Side-chain replacements in a minibinder against a Methylosinus DUF3168 protein

The starting design was a helical minibinder of 75 residues, modelled with its first and third helices against strands and loops of a DUF3168 domain-containing protein from Methylosinus.

Target sequence: MSPFEALRNAIIAALQGNADIAAIVEAKIYDEIPRDARGDPSDAIAPYIYLGVLEWRRAEIGCHRSYDVSLAIHAVSTGFGRADIWRLHDAIVPALDLAELTLAGGHAATPLRCTAGGDTPALAAPKEVTVLLQTLLSDANP

Starting binder sequence: NPSADNAREFFRLLDQYRYFVRQGFGSDDLEEPMDQFESAMEQLIERVPPDTALYRYARMLLDDFNARRRAARAQ

The predicted pose of the binder on its target:
Amino acid sequence: MSPFEALRNAIIAALQGNADIAAIVEAKIYDEIPRDARGDPSDAIAPYIYLGVLEWRRAEIGCHRSYDVSLAIHAVSTGFGRADIWRLHDAIVPALDLAELTLAGGHAATPLRCTAGGDTPALAAPKEVTVLLQTLLSDANP
Amino acid sequence: NPSADNAREFFRLLDQYRYFVRQGFGSDDLEEPMDQFESAMEQLIERVPPDTALYRYARMLLDDFNARRRAARAQ
């Protein structure tokens, strides 16, 4: 398993294990934005969380194959106003900030850092909030 | 929370390490900051549980720092 896939899976598991998040989105935590039969984002299943873009750069640390990784977490709601997405944000940040994850395949990540967050300019609906994460990630089997 | 304090200290030290990389490990005006970094890293490693990713990364960072510092002093 790729260290990047292991990281994404561990983040999903951490979110799934949080009771405050489950109270809002139940099990609706996805690796990519859910879409309906027309290919549009699935408003009918909101609220939900999905993982966004993962970007990496080579970390300049020793002889290990290490990566400086950033990843976006998105939370979506169809409720009026922005209160629902900020409630989700406020549940996501404590669940992930400084979290120590166990990765499959013996890969290792430093504790996660929540480095930024914000909502997006909204059309009528849905509303979305984003949390940006950073970590150092090492490949156990380069 | 001791776990969170260890993570914050690691990130502070990582920022210092990156600063040394940018400036160059051979600079005389960085010798005292580098001594302080080494001591702080050793203290962090001592208190972090050895079966964690944080410990492994802290160990790697200190080993790399020492290797780069030795190489710079040999020039």

On helix 1, Ala7, Arg8, Phe10, Phe11 and Leu14 lay against target Pro111, Leu98, Thr110, Arg113 and Leu136, while Arg18 formed a salt bridge with target Asp68. On helix 3, Tyr57 rested on target Thr110 and Leu136 to Ser138, and Met60, Leu61, Asp64 and Arg68 met the target loop from Glu60 to His64. All structures and effects on binding described here came from computation, not experiment.

1. Replacing Arg8 with Val, Phe11 with Ile and Arg68 with Leu was predicted to be severely damaging. The original residues had touched target Leu98, Arg113 and the Glu60 backbone, respectively. Leucine cannot donate arginine's side-chain hydrogen bond, but the variant could not be placed reliably, so the cause remained uncertain.

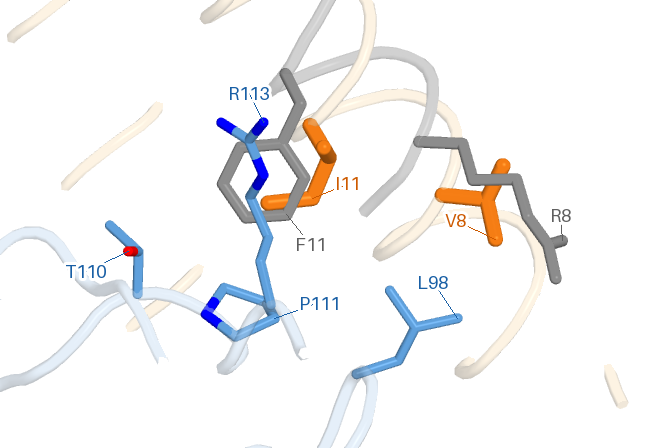
Phe11 to Ile and Arg8 to Val near target Leu98, Pro111 and Arg113, with old side chains gray, new ones orange and target residues blue. Only one of the repeated predictions is pictured each time, with dashes for its possible hydrogen bonds; the discussion ignores those that don't recur across predictions.

2. Tyr17 to His, Ala53 to Arg, Arg56 to Leu and Arg68 to Lys together had a strongly negative predicted effect. Tyr17 and Arg68 had both hydrogen-bonded to the target's Glu60 backbone, whereas positions 53 and 56 only grazed the loop around target Ala108. The shorter side chains may have fallen short of Glu60, although no dependable pose emerged to show this.

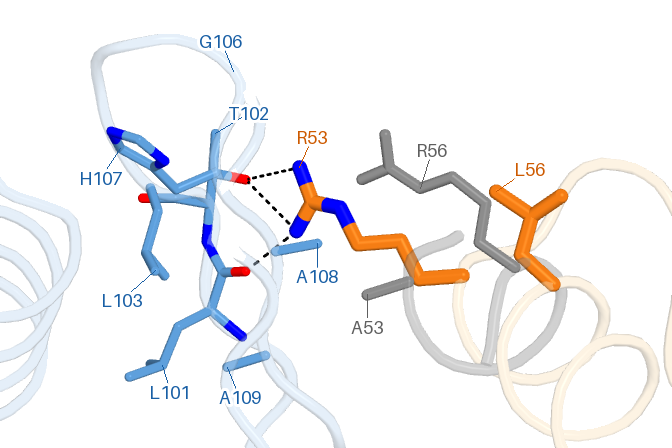
Ala53 to Arg and Arg56 to Leu beside target Gly106, His107, Ala108 and Ala109.

3. Ala7 to Ser, Arg8 to Tyr, Phe11 to Leu and Leu61 to Ala were predicted to be highly damaging as a set. Ala7 and Leu61 had made nonpolar contacts with target Pro111 and Ile61, which a hydroxyl and a truncation might disturb. Positions 8 and 11 had covered target Leu98 and Arg113. The new binding mode was unresolved, and the starting design remained the working design.

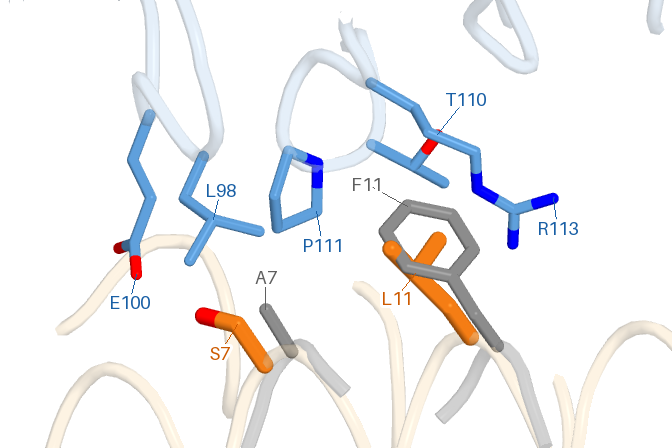
Phe11 to Leu and Ala7 to Ser near target Leu98, Pro111 and Arg113.

4. Ala53 to Ile with Met60 to Glu, both on helix 3, was predicted to be tolerated. The larger Ile53 reached target Ala108, and position 60 shifted from target His64 to Gly62. Binder Asp15 and Arg18 gained salt bridges with target Arg113 and Glu60, while Phe10 and Leu54 lost contact with target Thr110 and Pro111. Gains and losses apparently cancelled, and the pair was not kept.

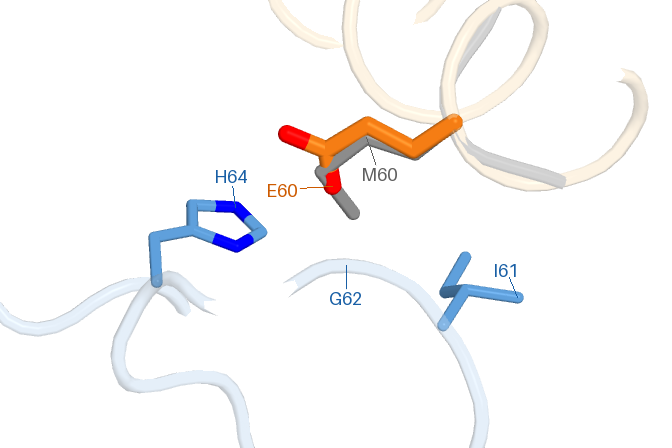
Met60 to Glu near target Ile61, Gly62 and His64, with the old binder laid onto the new pose.

5. The predicted effect of Leu54 to Val with Tyr57 to His was strongly positive. Val54 still touched target Pro111. His57 gave up tyrosine's hydrogen bonds to target Ser66 and the Leu137 and Ser138 backbone, but bonded to Ser138 itself and lay against Ala108, Thr110 and Leu136. Binder Arg56 also reached target Ala108 and the Asp139 backbone. The smaller pair may have let helix 3 sit more snugly, and this variant became the working design.

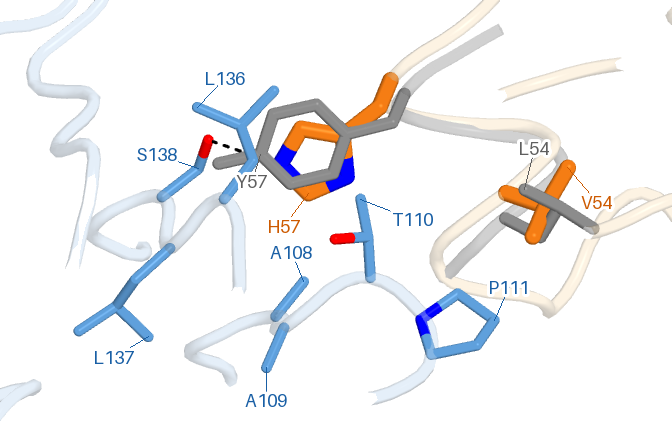
Tyr57 to His and Leu54 to Val near target Ala108, Thr110, Pro111, Leu136 and Ser138.

6. Arg18 to Phe combined with Ala67 to Glu was predicted to be very damaging. The salt bridge to target Asp68 disappeared, and the phenyl ring merely brushed target Ala59. Position 67 had no stable target contact in either form, while binder Met60 lost target Ile61. Giving up an ion pair for so little packing may have contributed, though an indirect effect of Glu67 was also possible.

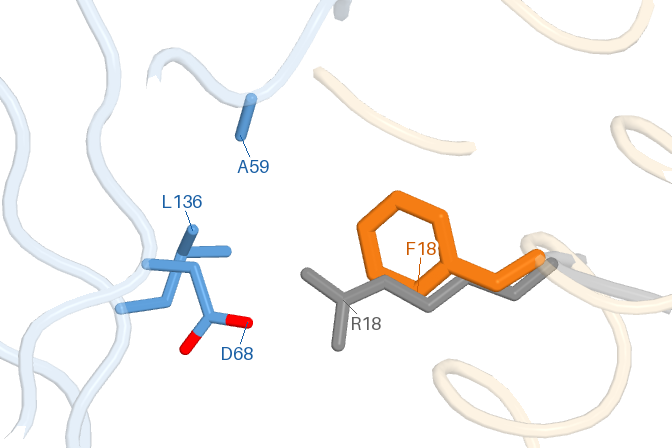
Arg18 to Phe near target Ala59, Asp68 and Leu136.

7. Ser3 to Lys and Ala4 to Arg, at the start of helix 1, were predicted to be tolerated. Lys3 lost serine's hydrogen bond to target Glu100, whereas the long Arg4 lay on target Leu98 and bonded to the Asp97 backbone. This looked like an even exchange, and the working design was unchanged.

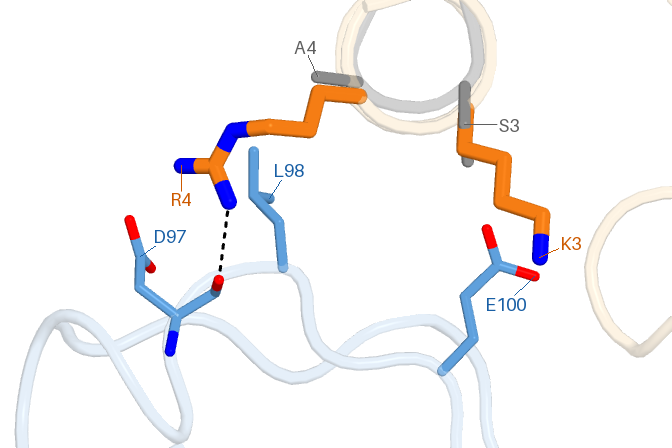
Ala4 to Arg and Ser3 to Lys beside target Asp97, Leu98 and Glu100.

8. Replacing Phe10, Phe11 and Arg56 each with Leu was predicted to be advantageous. Leu10 kept the contact with target Thr110. Leu11 stayed against target Arg113 and added a backbone hydrogen bond to it, and binder Asp15 formed a salt bridge with the same arginine. Leu56 surrendered hydrogen bonds to the target's Gly106 and Asp139 backbone. Removing the rings plausibly let helix 1 approach the strand more closely. All three were carried forward, although Leu11 and Leu56 had each appeared in an unfavorable set earlier.

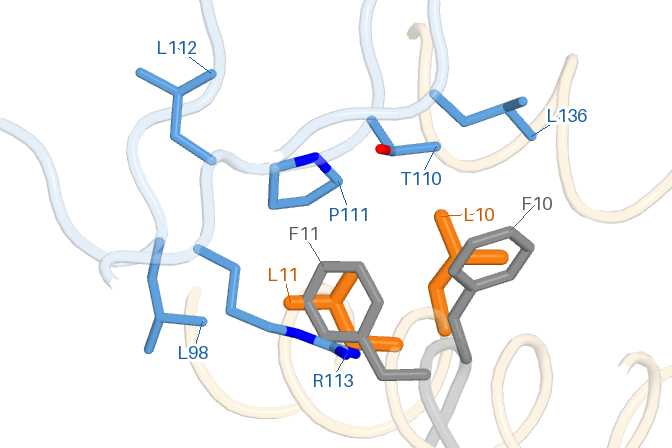
Phe11 to Leu and Phe10 to Leu near target Thr110, Pro111 and Arg113.

9. Ser3 to Lys, Ala4 to Arg, Arg18 to Phe and Gln36 to Asp had a positive predicted effect. Lys3 and Arg4 lay against target Glu100 and Leu98, while Asp36, on helix 2, made no lasting target contact. Phe18 again sacrificed the salt bridge to target Asp68, but now packed against target Ile61 and removed a positive charge from beside target Arg113. The contrast with round 6 suggested that its value depended on the surrounding replacements. All four entered the working design.

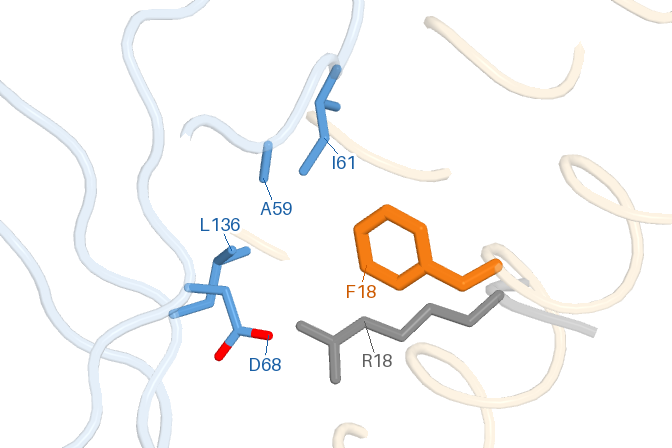
Arg18 to Phe near target Ala59, Ile61 and Asp68.

10. Arg4 to Val, with Trp replacing Leu11, Ala53 and Leu56, was predicted to be severely damaging. Trp11 spread to target Gln134 and Thr135 but lost the backbone bond to Arg113, and the other tryptophans reached target Ala108 and Ala140. Val4 hardly reached target Leu98, while binder Leu14 and His57 lost their packing on target Leu136 and Ser138. The bulky rings may have displaced better-fitting contacts.

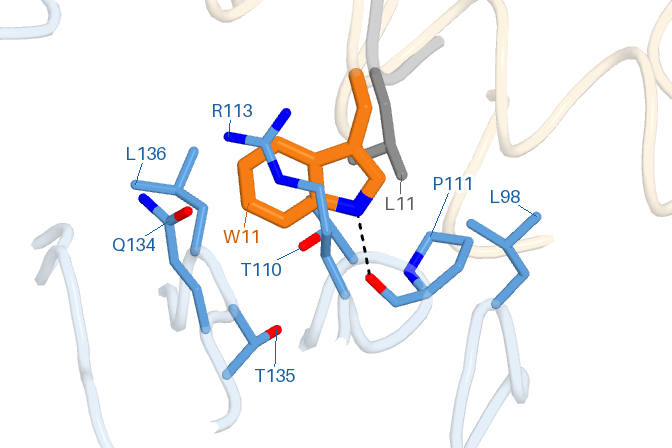
Leu11 to Trp near target Thr110, Pro111, Arg113, Gln134 and Thr135.

11. Arg8 to Lys with Leu56 to Met was neutral in the prediction. Lys8 lay on target Leu98 as arginine had, presumably through a similar aliphatic stem. The flexible Met56 made fuller contact with target Ala108, without evident benefit, and neither was retained.

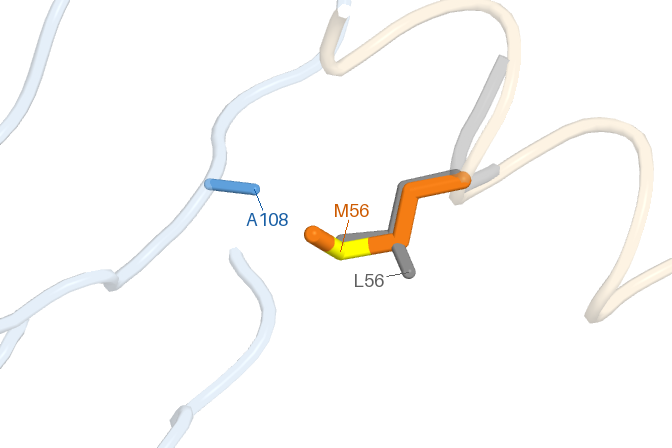
Leu56 to Met beside target Ala108.

12. For Tyr17 to Val, Phe18 to Leu and Asp64 to Thr, the predicted effect was strongly negative. Val17 lost tyrosine's light touch on target Glu60 and Ile61. Leu18 and Thr64 both still met target Ile61, but Thr64 lacked aspartate's packing and backbone hydrogen bond at target Gly62. Binder Leu10 and His57 also lost packing on target Thr110 and Ser138, suggesting that a looser hold on this loop affected the wider interface.

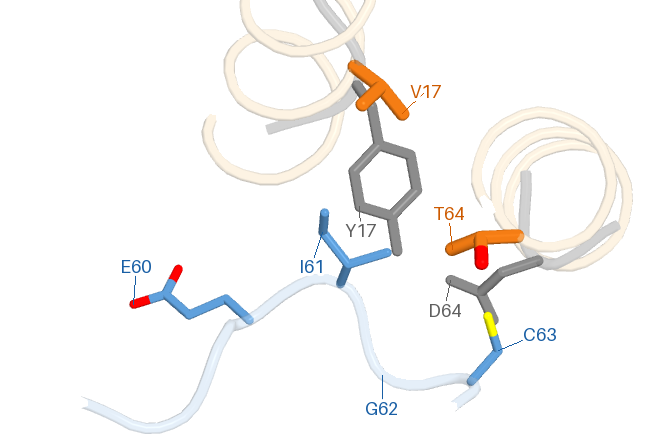
Asp64 to Thr and Tyr17 to Val beside target Glu60, Ile61 and Gly62.

13. Leu11 to Asn, Tyr17 to Phe, Val48 to Ala and Ala53 to Ser were predicted to be tolerated. Asn11, close to leucine in size, preserved the backbone bond to target Arg113 and bonded to the Pro111 backbone. Ser53 bonded to the target's Ala109 backbone, Phe17 grazed the target as tyrosine had, and loop position 48 stayed out of steady contact. The added hydrogen bonds may only have repaid the cost of shedding water, and the set was not adopted.

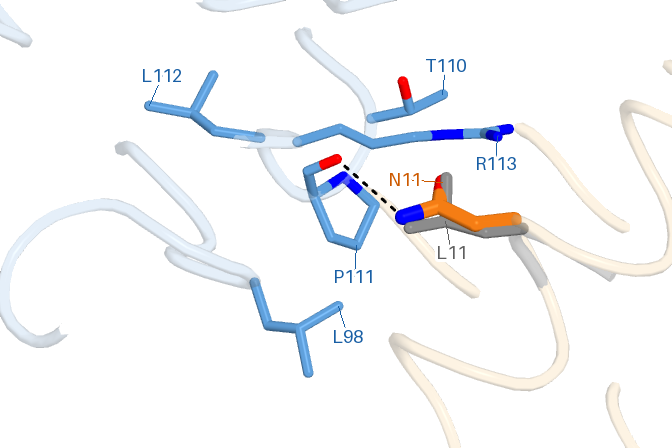
Leu11 to Asn near target Pro111, Leu112 and Arg113.

14. Arg8 to Val, Met60 to Phe and Arg68 to Gln were predicted to be damaging. Val8 kept target Leu98, but the rigid Phe60 touched target His64 without methionine's additional contact with Ser138. The shorter Gln68 lost the hydrogen bond to the target's Glu60 backbone. Either loss could have contributed, and the working design stood.

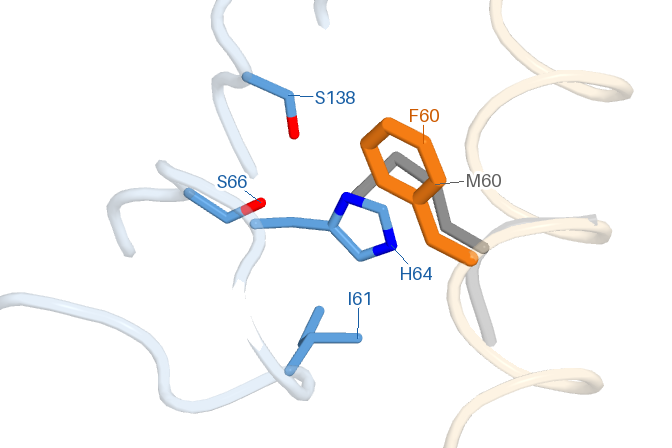
Met60 to Phe near target Ile61, His64 and Ser138.

15. Leu11 to Met with Met60 to Ile also had a negative predicted effect. Met11 reproduced leucine's contacts with target Pro111 and Arg113. The branched Ile60 kept target His64 but exchanged Ser138 for Ile61, and binder Leu14 lost target Leu136. As in round 14, methionine's reach at position 60 may have been missed, though the replacements were not separated.

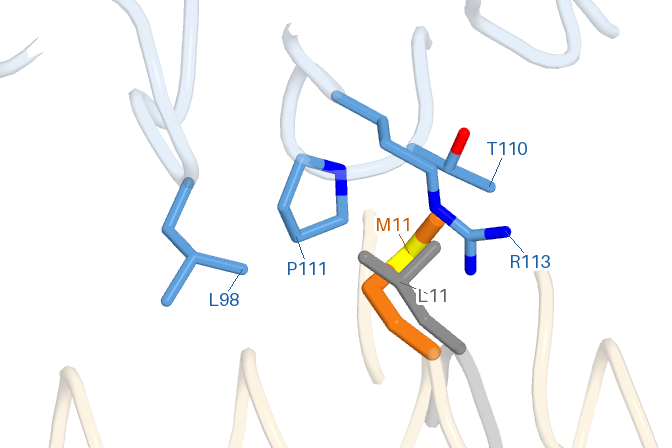
Leu11 to Met near target Thr110, Pro111 and Arg113.

16. Replacing both Leu10 and Asp15 with His was predicted to be highly damaging. Leu10 had packed against target Thr110, and Asp15 had paired with target Arg113. Histidine is more polar than leucine and lacks aspartate's negative charge, so both interactions may have suffered, but no trustworthy pose was obtained.

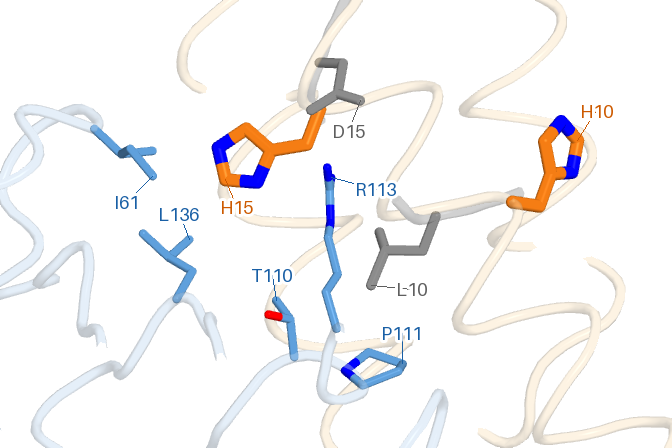
Asp15 to His and Leu10 to His near target Thr110 and Arg113, with the variant laid onto the earlier design's pose.

The best design overall was that of round 9, which included the replacements from rounds 5 and 8. Its interface was modelled with confidence, and its predicted binding was far better than that of the starting design.

Final binder sequence: NPKRDNARELLRLLDQYFYFVRQGFGSDDLEEPMDDFESAMEQLIERVPPDTAVYLHARMLLDDFNARRRAARAQ

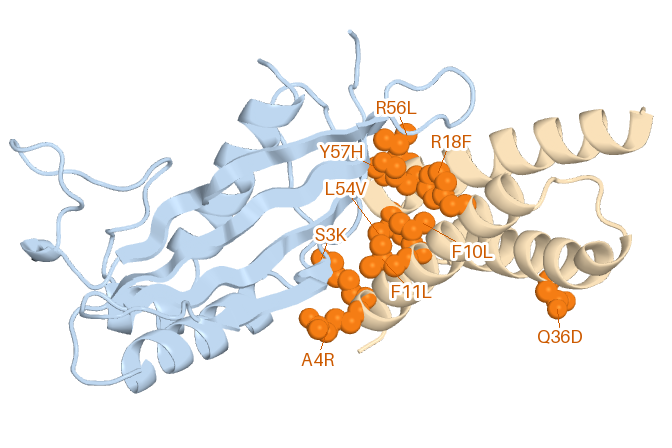
The final complex, with the target pale blue, the binder pale orange and side chains that differ from the start as orange spheres.

Because replacements always came in groups, preferences at single positions remained inferences. On helix 1, the predictions favored medium-sized side chains at positions 10 and 11, best represented by leucine, against target Thr110, Pro111 and Arg113, with Asp15 supplying a countercharge to that arginine. Ala7, Leu14 and Phe18 provided nonpolar contacts with target Pro111, Leu136 and Ile61, and long basic residues suited the edge near target Leu98 and Glu100.

On helix 3, the predictions favored compact Val54 against target Pro111, His57 bonding to target Ser138, and flexible Met60 spanning target His64 and Ser138. Leu61 covered target Ile61, while Asp64 and Arg68 bonded to the backbone of the same loop. They disfavored combinations that crowded the interface with tryptophan, removed the Asp15 charge, or shortened or altered the side chains holding the target's Glu60 to Gly62 loop from helix 3.